# Fitting a nanobody to the loops of an ester cyclase

The surface this nanobody covered was mostly loops, where glycines and acidic side chains sat among hydrophobic ones, bordered by a leucine-bearing helix and the C-terminal tail. It belonged to an ester cyclase from Halobacteria. All structures and binding effects described here were predicted by a model, and none was measured in an experiment.

Target sequence: MAQATPSKHKQVIERYLEAFNEQDVDALPELVTEDVLVQGLIGADGDVNGIEEYGEWWTETLSGIPDAHIELEDYFESGEKVAARWTFTGTQENDLFDIPATNRSFEITGLAIFRMEDEKIAEKRYQQDDLGMLQQLGIVEEH

Starting nanobody: DVQLVESGGGLVQPGGSLRLSCAASESKVKGSMMAWYRQGPGEQRELVAVILSNDETNYADSVKGRFTISRDNAKNMVYLLMSNLRPEDTAVYYCNRFHRPPWGQGTQVTVSS

Residues were numbered sequentially along each chain, without an antibody numbering scheme. Each trial made one or two replacements in the parent sequence, meaning the best design up to that point, and was compared with it.

## The binder's loops across the site

The first trial, G31P in CDR1, made the nanobody far less likely to bind, by the model. The glycine had only grazed target G46, and the variant could not be placed with confidence. With so little contact to lose, the cause may have been proline's ring restricting the backbone of the loop.

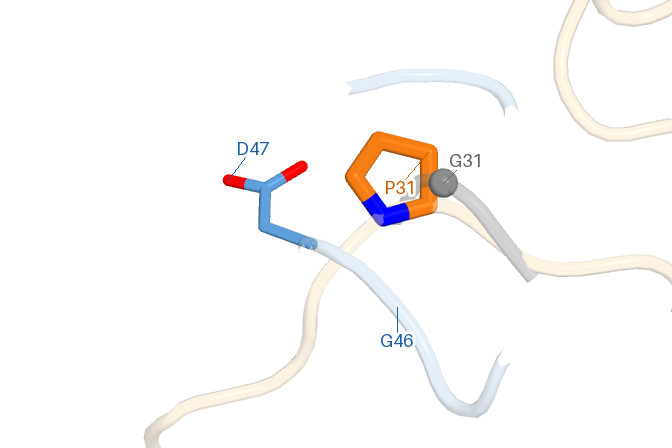
G31P near target G46 and D47, with the variant laid onto the parent's pose, the old side chain gray, the new one orange and target residues blue. Here and below, any dashes link polar atoms that lie close in one sampled model; the text follows the consensus of the predictions, so the two can differ.

N58R in CDR2 sent predicted affinity sharply down. The asparagine had rested against target L131 and V140 while hydrogen bonding to the backbone of E141. Arginine gave no reliable pose, perhaps because it was too long to make that bond in the same space.

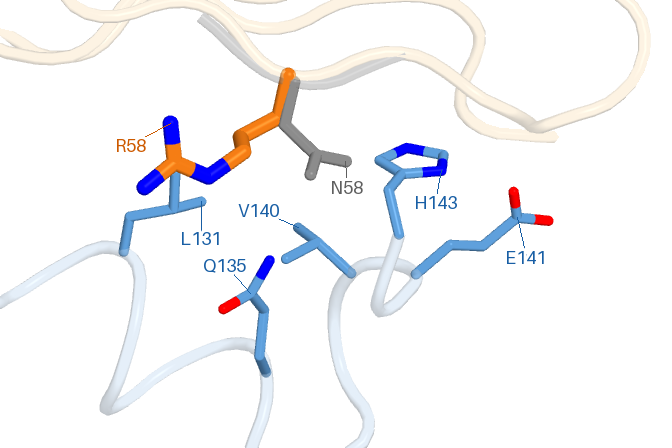
N58R laid onto the parent's pose, with target L131, Q135, V140, E141 and H143.

R100L in CDR3 ranked far lower. The arginine had donated a hydrogen bond to the backbone of target G43, which a leucine side chain cannot do. That loss may explain why the model found no convincing complex.

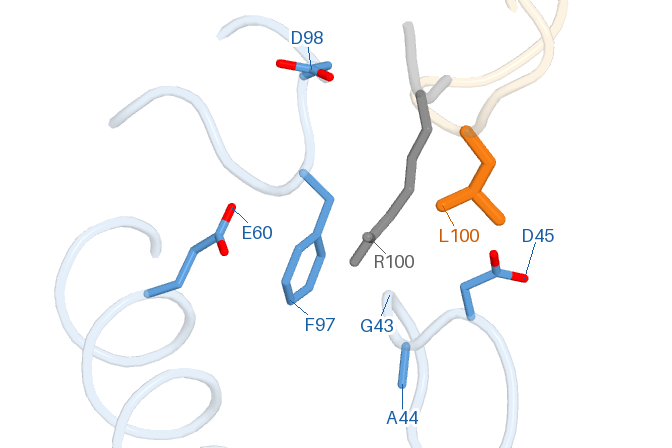
R100L with target G43, D45, E60 and F97 among its surroundings.

With S27R in CDR1 and S53L in CDR2, the modelled interaction became much weaker. The serines had just brushed target D45 and G40, respectively, and the variant's position was uncertain. Either larger side chain could have crowded that target loop, but their effects could not be separated.

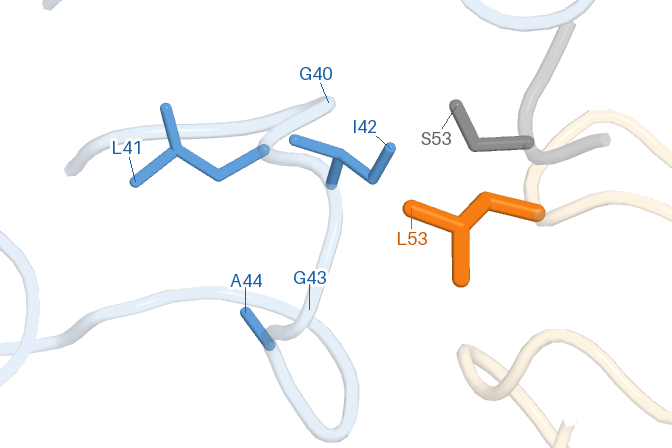
S53L beside the target loop from G40 to A44.

## CDR3 and CDR1 against the target's loops

P101E in CDR3 raised predicted affinity and was carried forward. The proline had leaned on target D98, whereas the glutamate made no consistent target contact, and binder D61 lost its hydrogen bond to target H143. The contacts did not explain the gain, though removing proline may have let CDR3 relax.

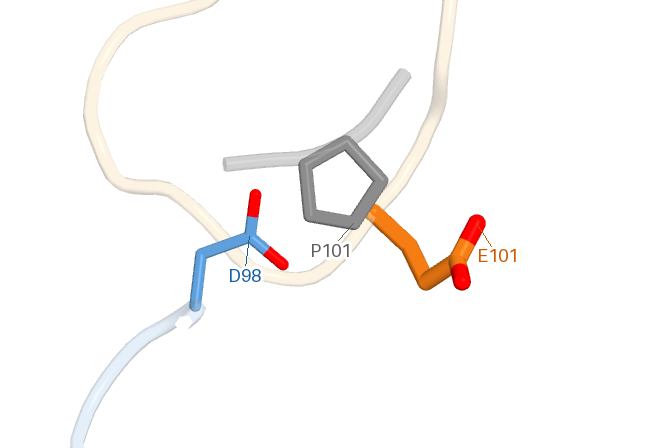
P101E next to target D98.

The next trial combined G31H in CDR1 with H99M in CDR3, and the modelled interface improved. Where glycine had skimmed target G46, H31 packed against Q39 and G46 and hydrogen bonded to D47. Binder H99 had by then been making only faint contact with target D98, while the flexible, nonpolar methionine settled against target F97 and I99. Binder S53 also gained contact with target G40. Either replacement could have supplied the benefit, and both entered the parent sequence.

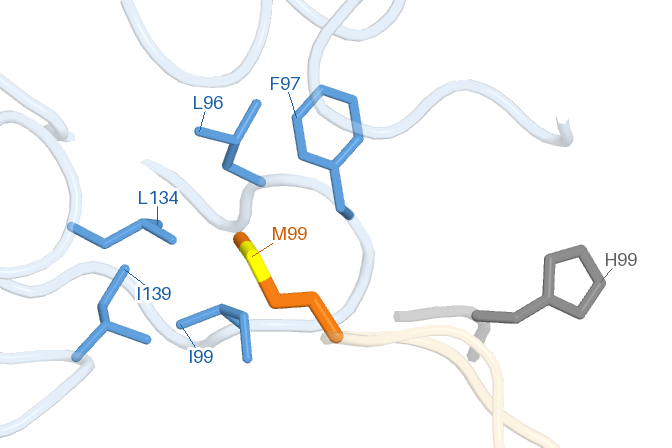
H99M, with the old binder laid onto the new pose, among target L96, F97, I99, L134 and I139.

After S32P in CDR1, predicted affinity fell steeply. The serine had hydrogen bonded to the backbone of target G46, and no dependable pose emerged without it. Proline has neither a hydroxyl nor a backbone NH to donate, and it may also have distorted the loop.

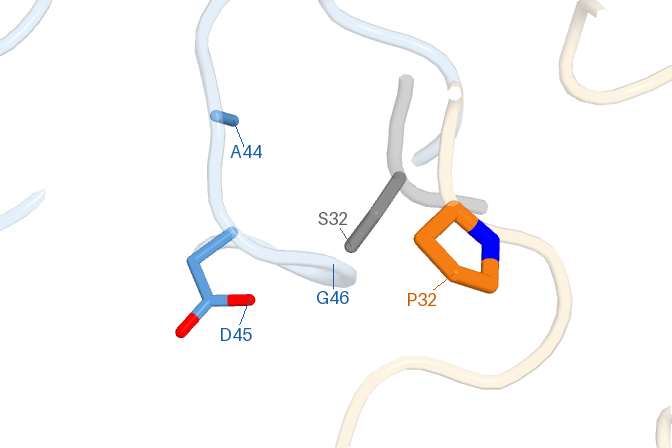
S32P beside target A44, D45 and G46.

M33D in CDR1 ranked higher and became part of the parent sequence. Methionine had packed against target I42, while the shorter aspartate only lightly touched I42 and G43. Elsewhere, binder H31 gained packing against target D47, and binder S53 lost its packing against target G40. These shifts offered no clear explanation, although a small polar side chain may have suited the nearby target backbone.

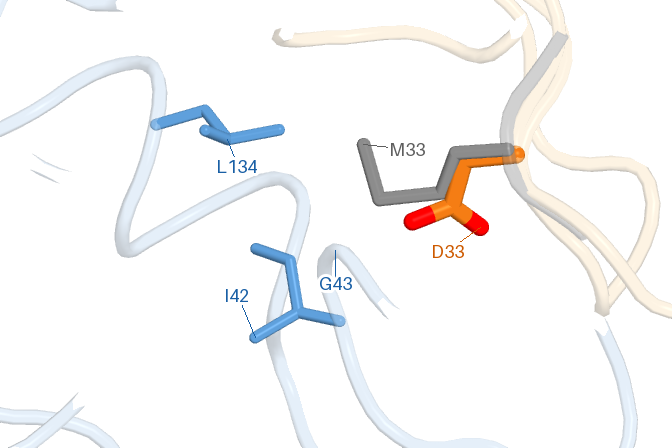
M33D with target I42, G43 and L134.

## The helix and the neighbouring loops

When L52Q and N58F were made together in CDR2, the modelled interface deteriorated severely. L52 had lain against target D130, L131 and L134 on the helix, and N58 had linked that helix to the tail through target L131, V140 and E141. The variant had no trustworthy placement. Glutamine put a polar group on a largely hydrophobic surface, and phenylalanine could not keep the hydrogen bond to E141, so either might have been responsible.

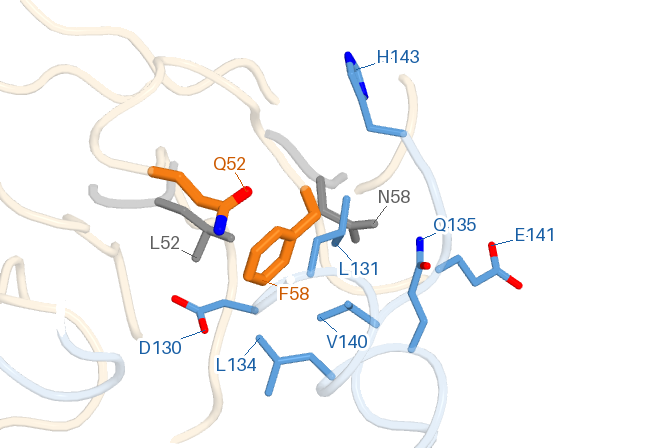
L52Q and N58F with target helix residues D130, L131 and L134 and tail residues V140 and E141.

S32I in CDR1 weakened the modelled interaction. Isoleucine packed against target D45 and G46 but gave up serine's hydrogen bond to the G46 backbone. Binder D1 also came close to target D45, bringing like charges together. Nonpolar contact appeared to be a poor exchange for the hydrogen bond.

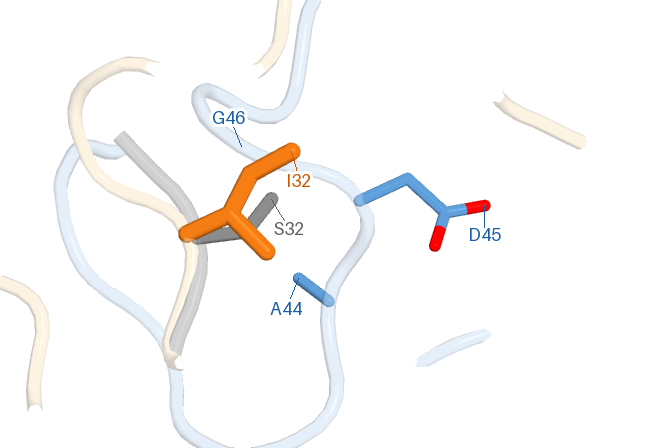
S32I beside target A44, D45 and G46.

The CDR3 pair F98Y and R100H left the design much less likely to bind, by the model. Binder F98 had nestled against target L134, I139 and V140, while R100 had bonded to the target G43 backbone and rested on target F97. The model could not settle on a pose for the variant. Tyrosine's hydroxyl may have been costly in that hydrophobic patch, or histidine may have been too short to reach G43.

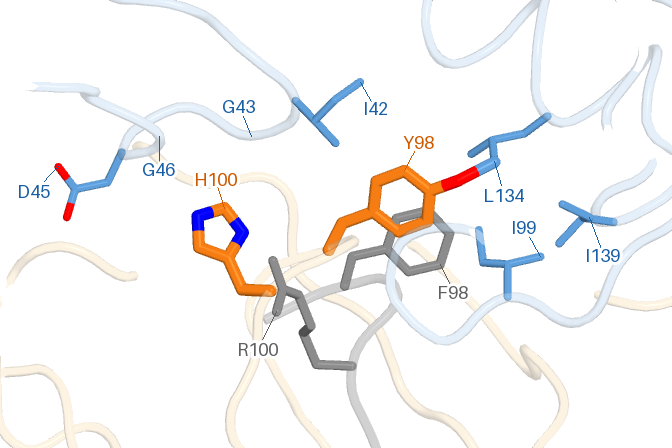
F98Y and R100H with target residues including I42, G43, I99, L134 and I139.

Predicted affinity fell with M99Y in CDR3. Tyrosine kept methionine's contacts with target I42, F97 and I99, along with the backbone-to-backbone hydrogen bond to D98, and it reached G43 and L134 too. Binder L52, however, lost contact with target D130. The rigid ring may have fitted less comfortably than methionine, even though it touched more of the target.

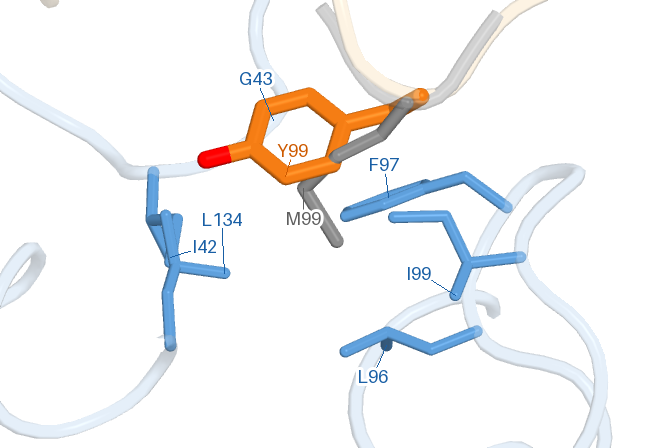
M99Y among target I42, G43, L96, F97, I99 and L134.

## CDR2 from the target's G40 to its tail

Together, S53N and N54S in CDR2 strengthened the modelled interaction, and both were kept. N53 packed against target G40, which serine had scarcely reached, while position 54 went from grazing target Q127 to having no steady partner. Binder D33 gained packing against target I42, and binder L52 lost its contact with target D130. Binder E56 also no longer sat close to target D129. Closer loop packing and less charge repulsion may have helped, but neither replacement was tested alone.

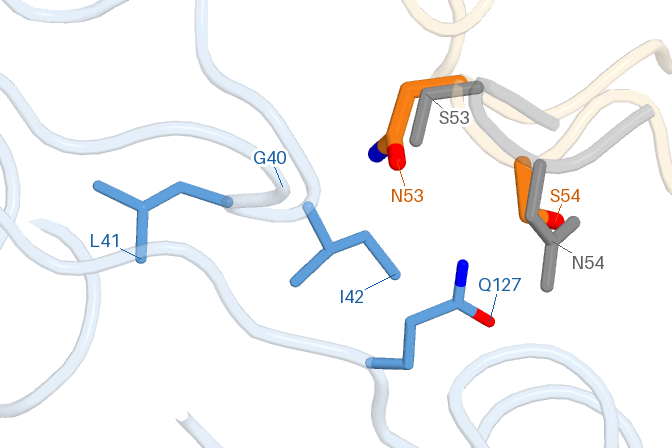
S53N and N54S with target G40, L41, I42 and Q127.

Y59F in CDR2 left predicted affinity about level, so the parent sequence kept its tyrosine. The backbone of Y59 had hydrogen bonded to target H143, whereas F59 made only glancing contact with E141 and H143. Neither that bond nor the tyrosine hydroxyl seemed to matter much.

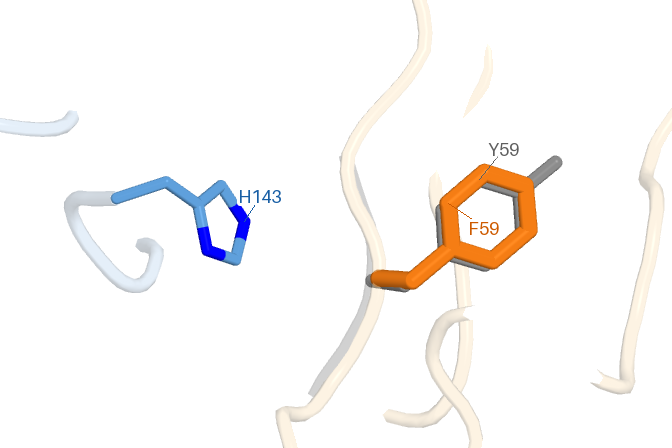
Y59F next to target H143.

## Along the target's G46 and D98 loops

Combining N53L in CDR2 with M99E in CDR3 dropped the design far down the ranking. N53 had contacted target G40, and M99 had lain among target I42, F97 and I99. No credible pose remained. Burying a charge in that hydrophobic cluster was a plausible cause, but leucine at 53 had appeared in an earlier unfavorable pair and could have contributed.

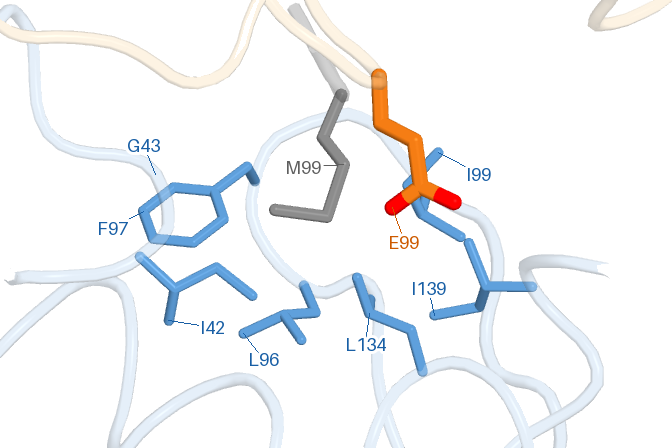
M99E laid onto the parent's pose, with target residues including I42, F97, I99 and L134.

S32T in CDR1 with E101K in CDR3 ranked about the same as the parent sequence and was not adopted. Threonine, which also carries a hydroxyl, preserved the hydrogen bond to the target G46 backbone. E101 had by now come to pack against target D98 and bond to it through the binder's backbone, and lysine did the same. Binder K28 lost its packing against target D45. Charge at 101 seemed unimportant, unless the two replacements offset each other.

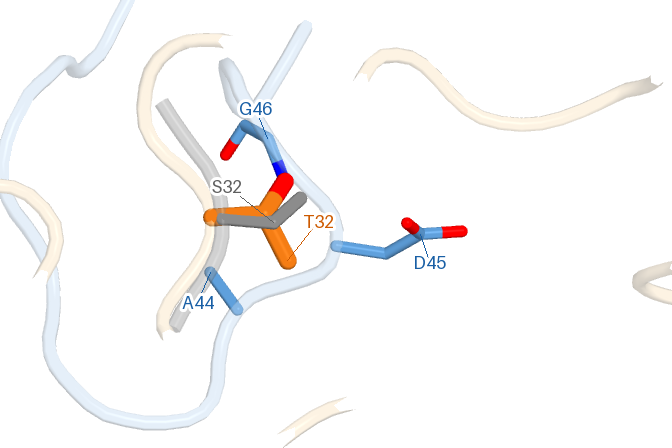
S32T beside target A44, D45 and G46.

## The interface as a whole

The best design carried G31H, M33D, S53N, N54S, H99M and P101E. It ranked far higher than the starting nanobody, and its interface was predicted with confidence.

Final nanobody: DVQLVESGGGLVQPGGSLRLSCAASESKVKHSDMAWYRQGPGEQRELVAVILNSDETNYADSVKGRFTISRDNAKNMVYLLMSNLRPEDTAVYYCNRFMREPWGQGTQVTVSS

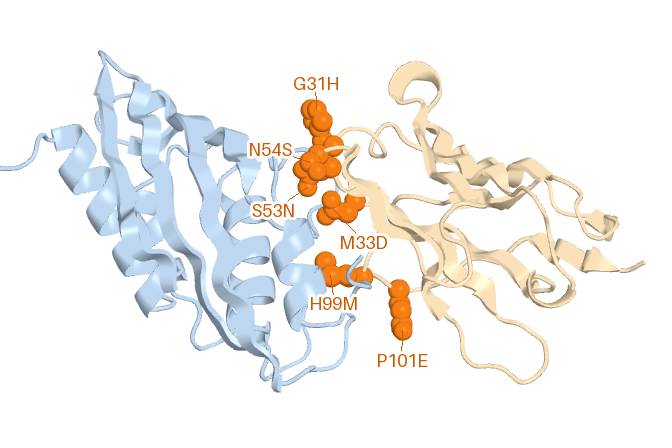
The whole final complex, with the target pale blue, the binder pale orange and side chains that differ from the start as orange spheres.

The predictions favored hydrophobic side chains where the target was hydrophobic. Binder L52 lay on target L131 and L134, binder F98 on target L134, I139 and V140, and binder M99 on target I42, F97 and I99. Flexible methionine did better than tyrosine at 99. Designs with glutamine at 52, tyrosine at 98 or glutamate at 99 ranked far lower, although each carried a second replacement.

Around that core, the model preferred polar side chains able to hydrogen bond to the target's backbone: a small hydroxyl at binder 32 for target G46, asparagine at 58 for target E141, and arginine at 100 for target G43. In the final complex, binder D33 also bonded to the G43 backbone, H31 bonded to target Q39 and D47, and N53 rested on target G40. Basic residues met the acidic surface, with binder K28 against target D45 and binder R97 and R100 forming salt bridges with target D45 and E60, respectively. Positions 59 and 101 appeared more tolerant.

The predictions argued against proline at binder 31, 32 or 101, against exchanging the hydrogen bonds at 32 and 100 for nonpolar bulk, and against a long, charged side chain at 58.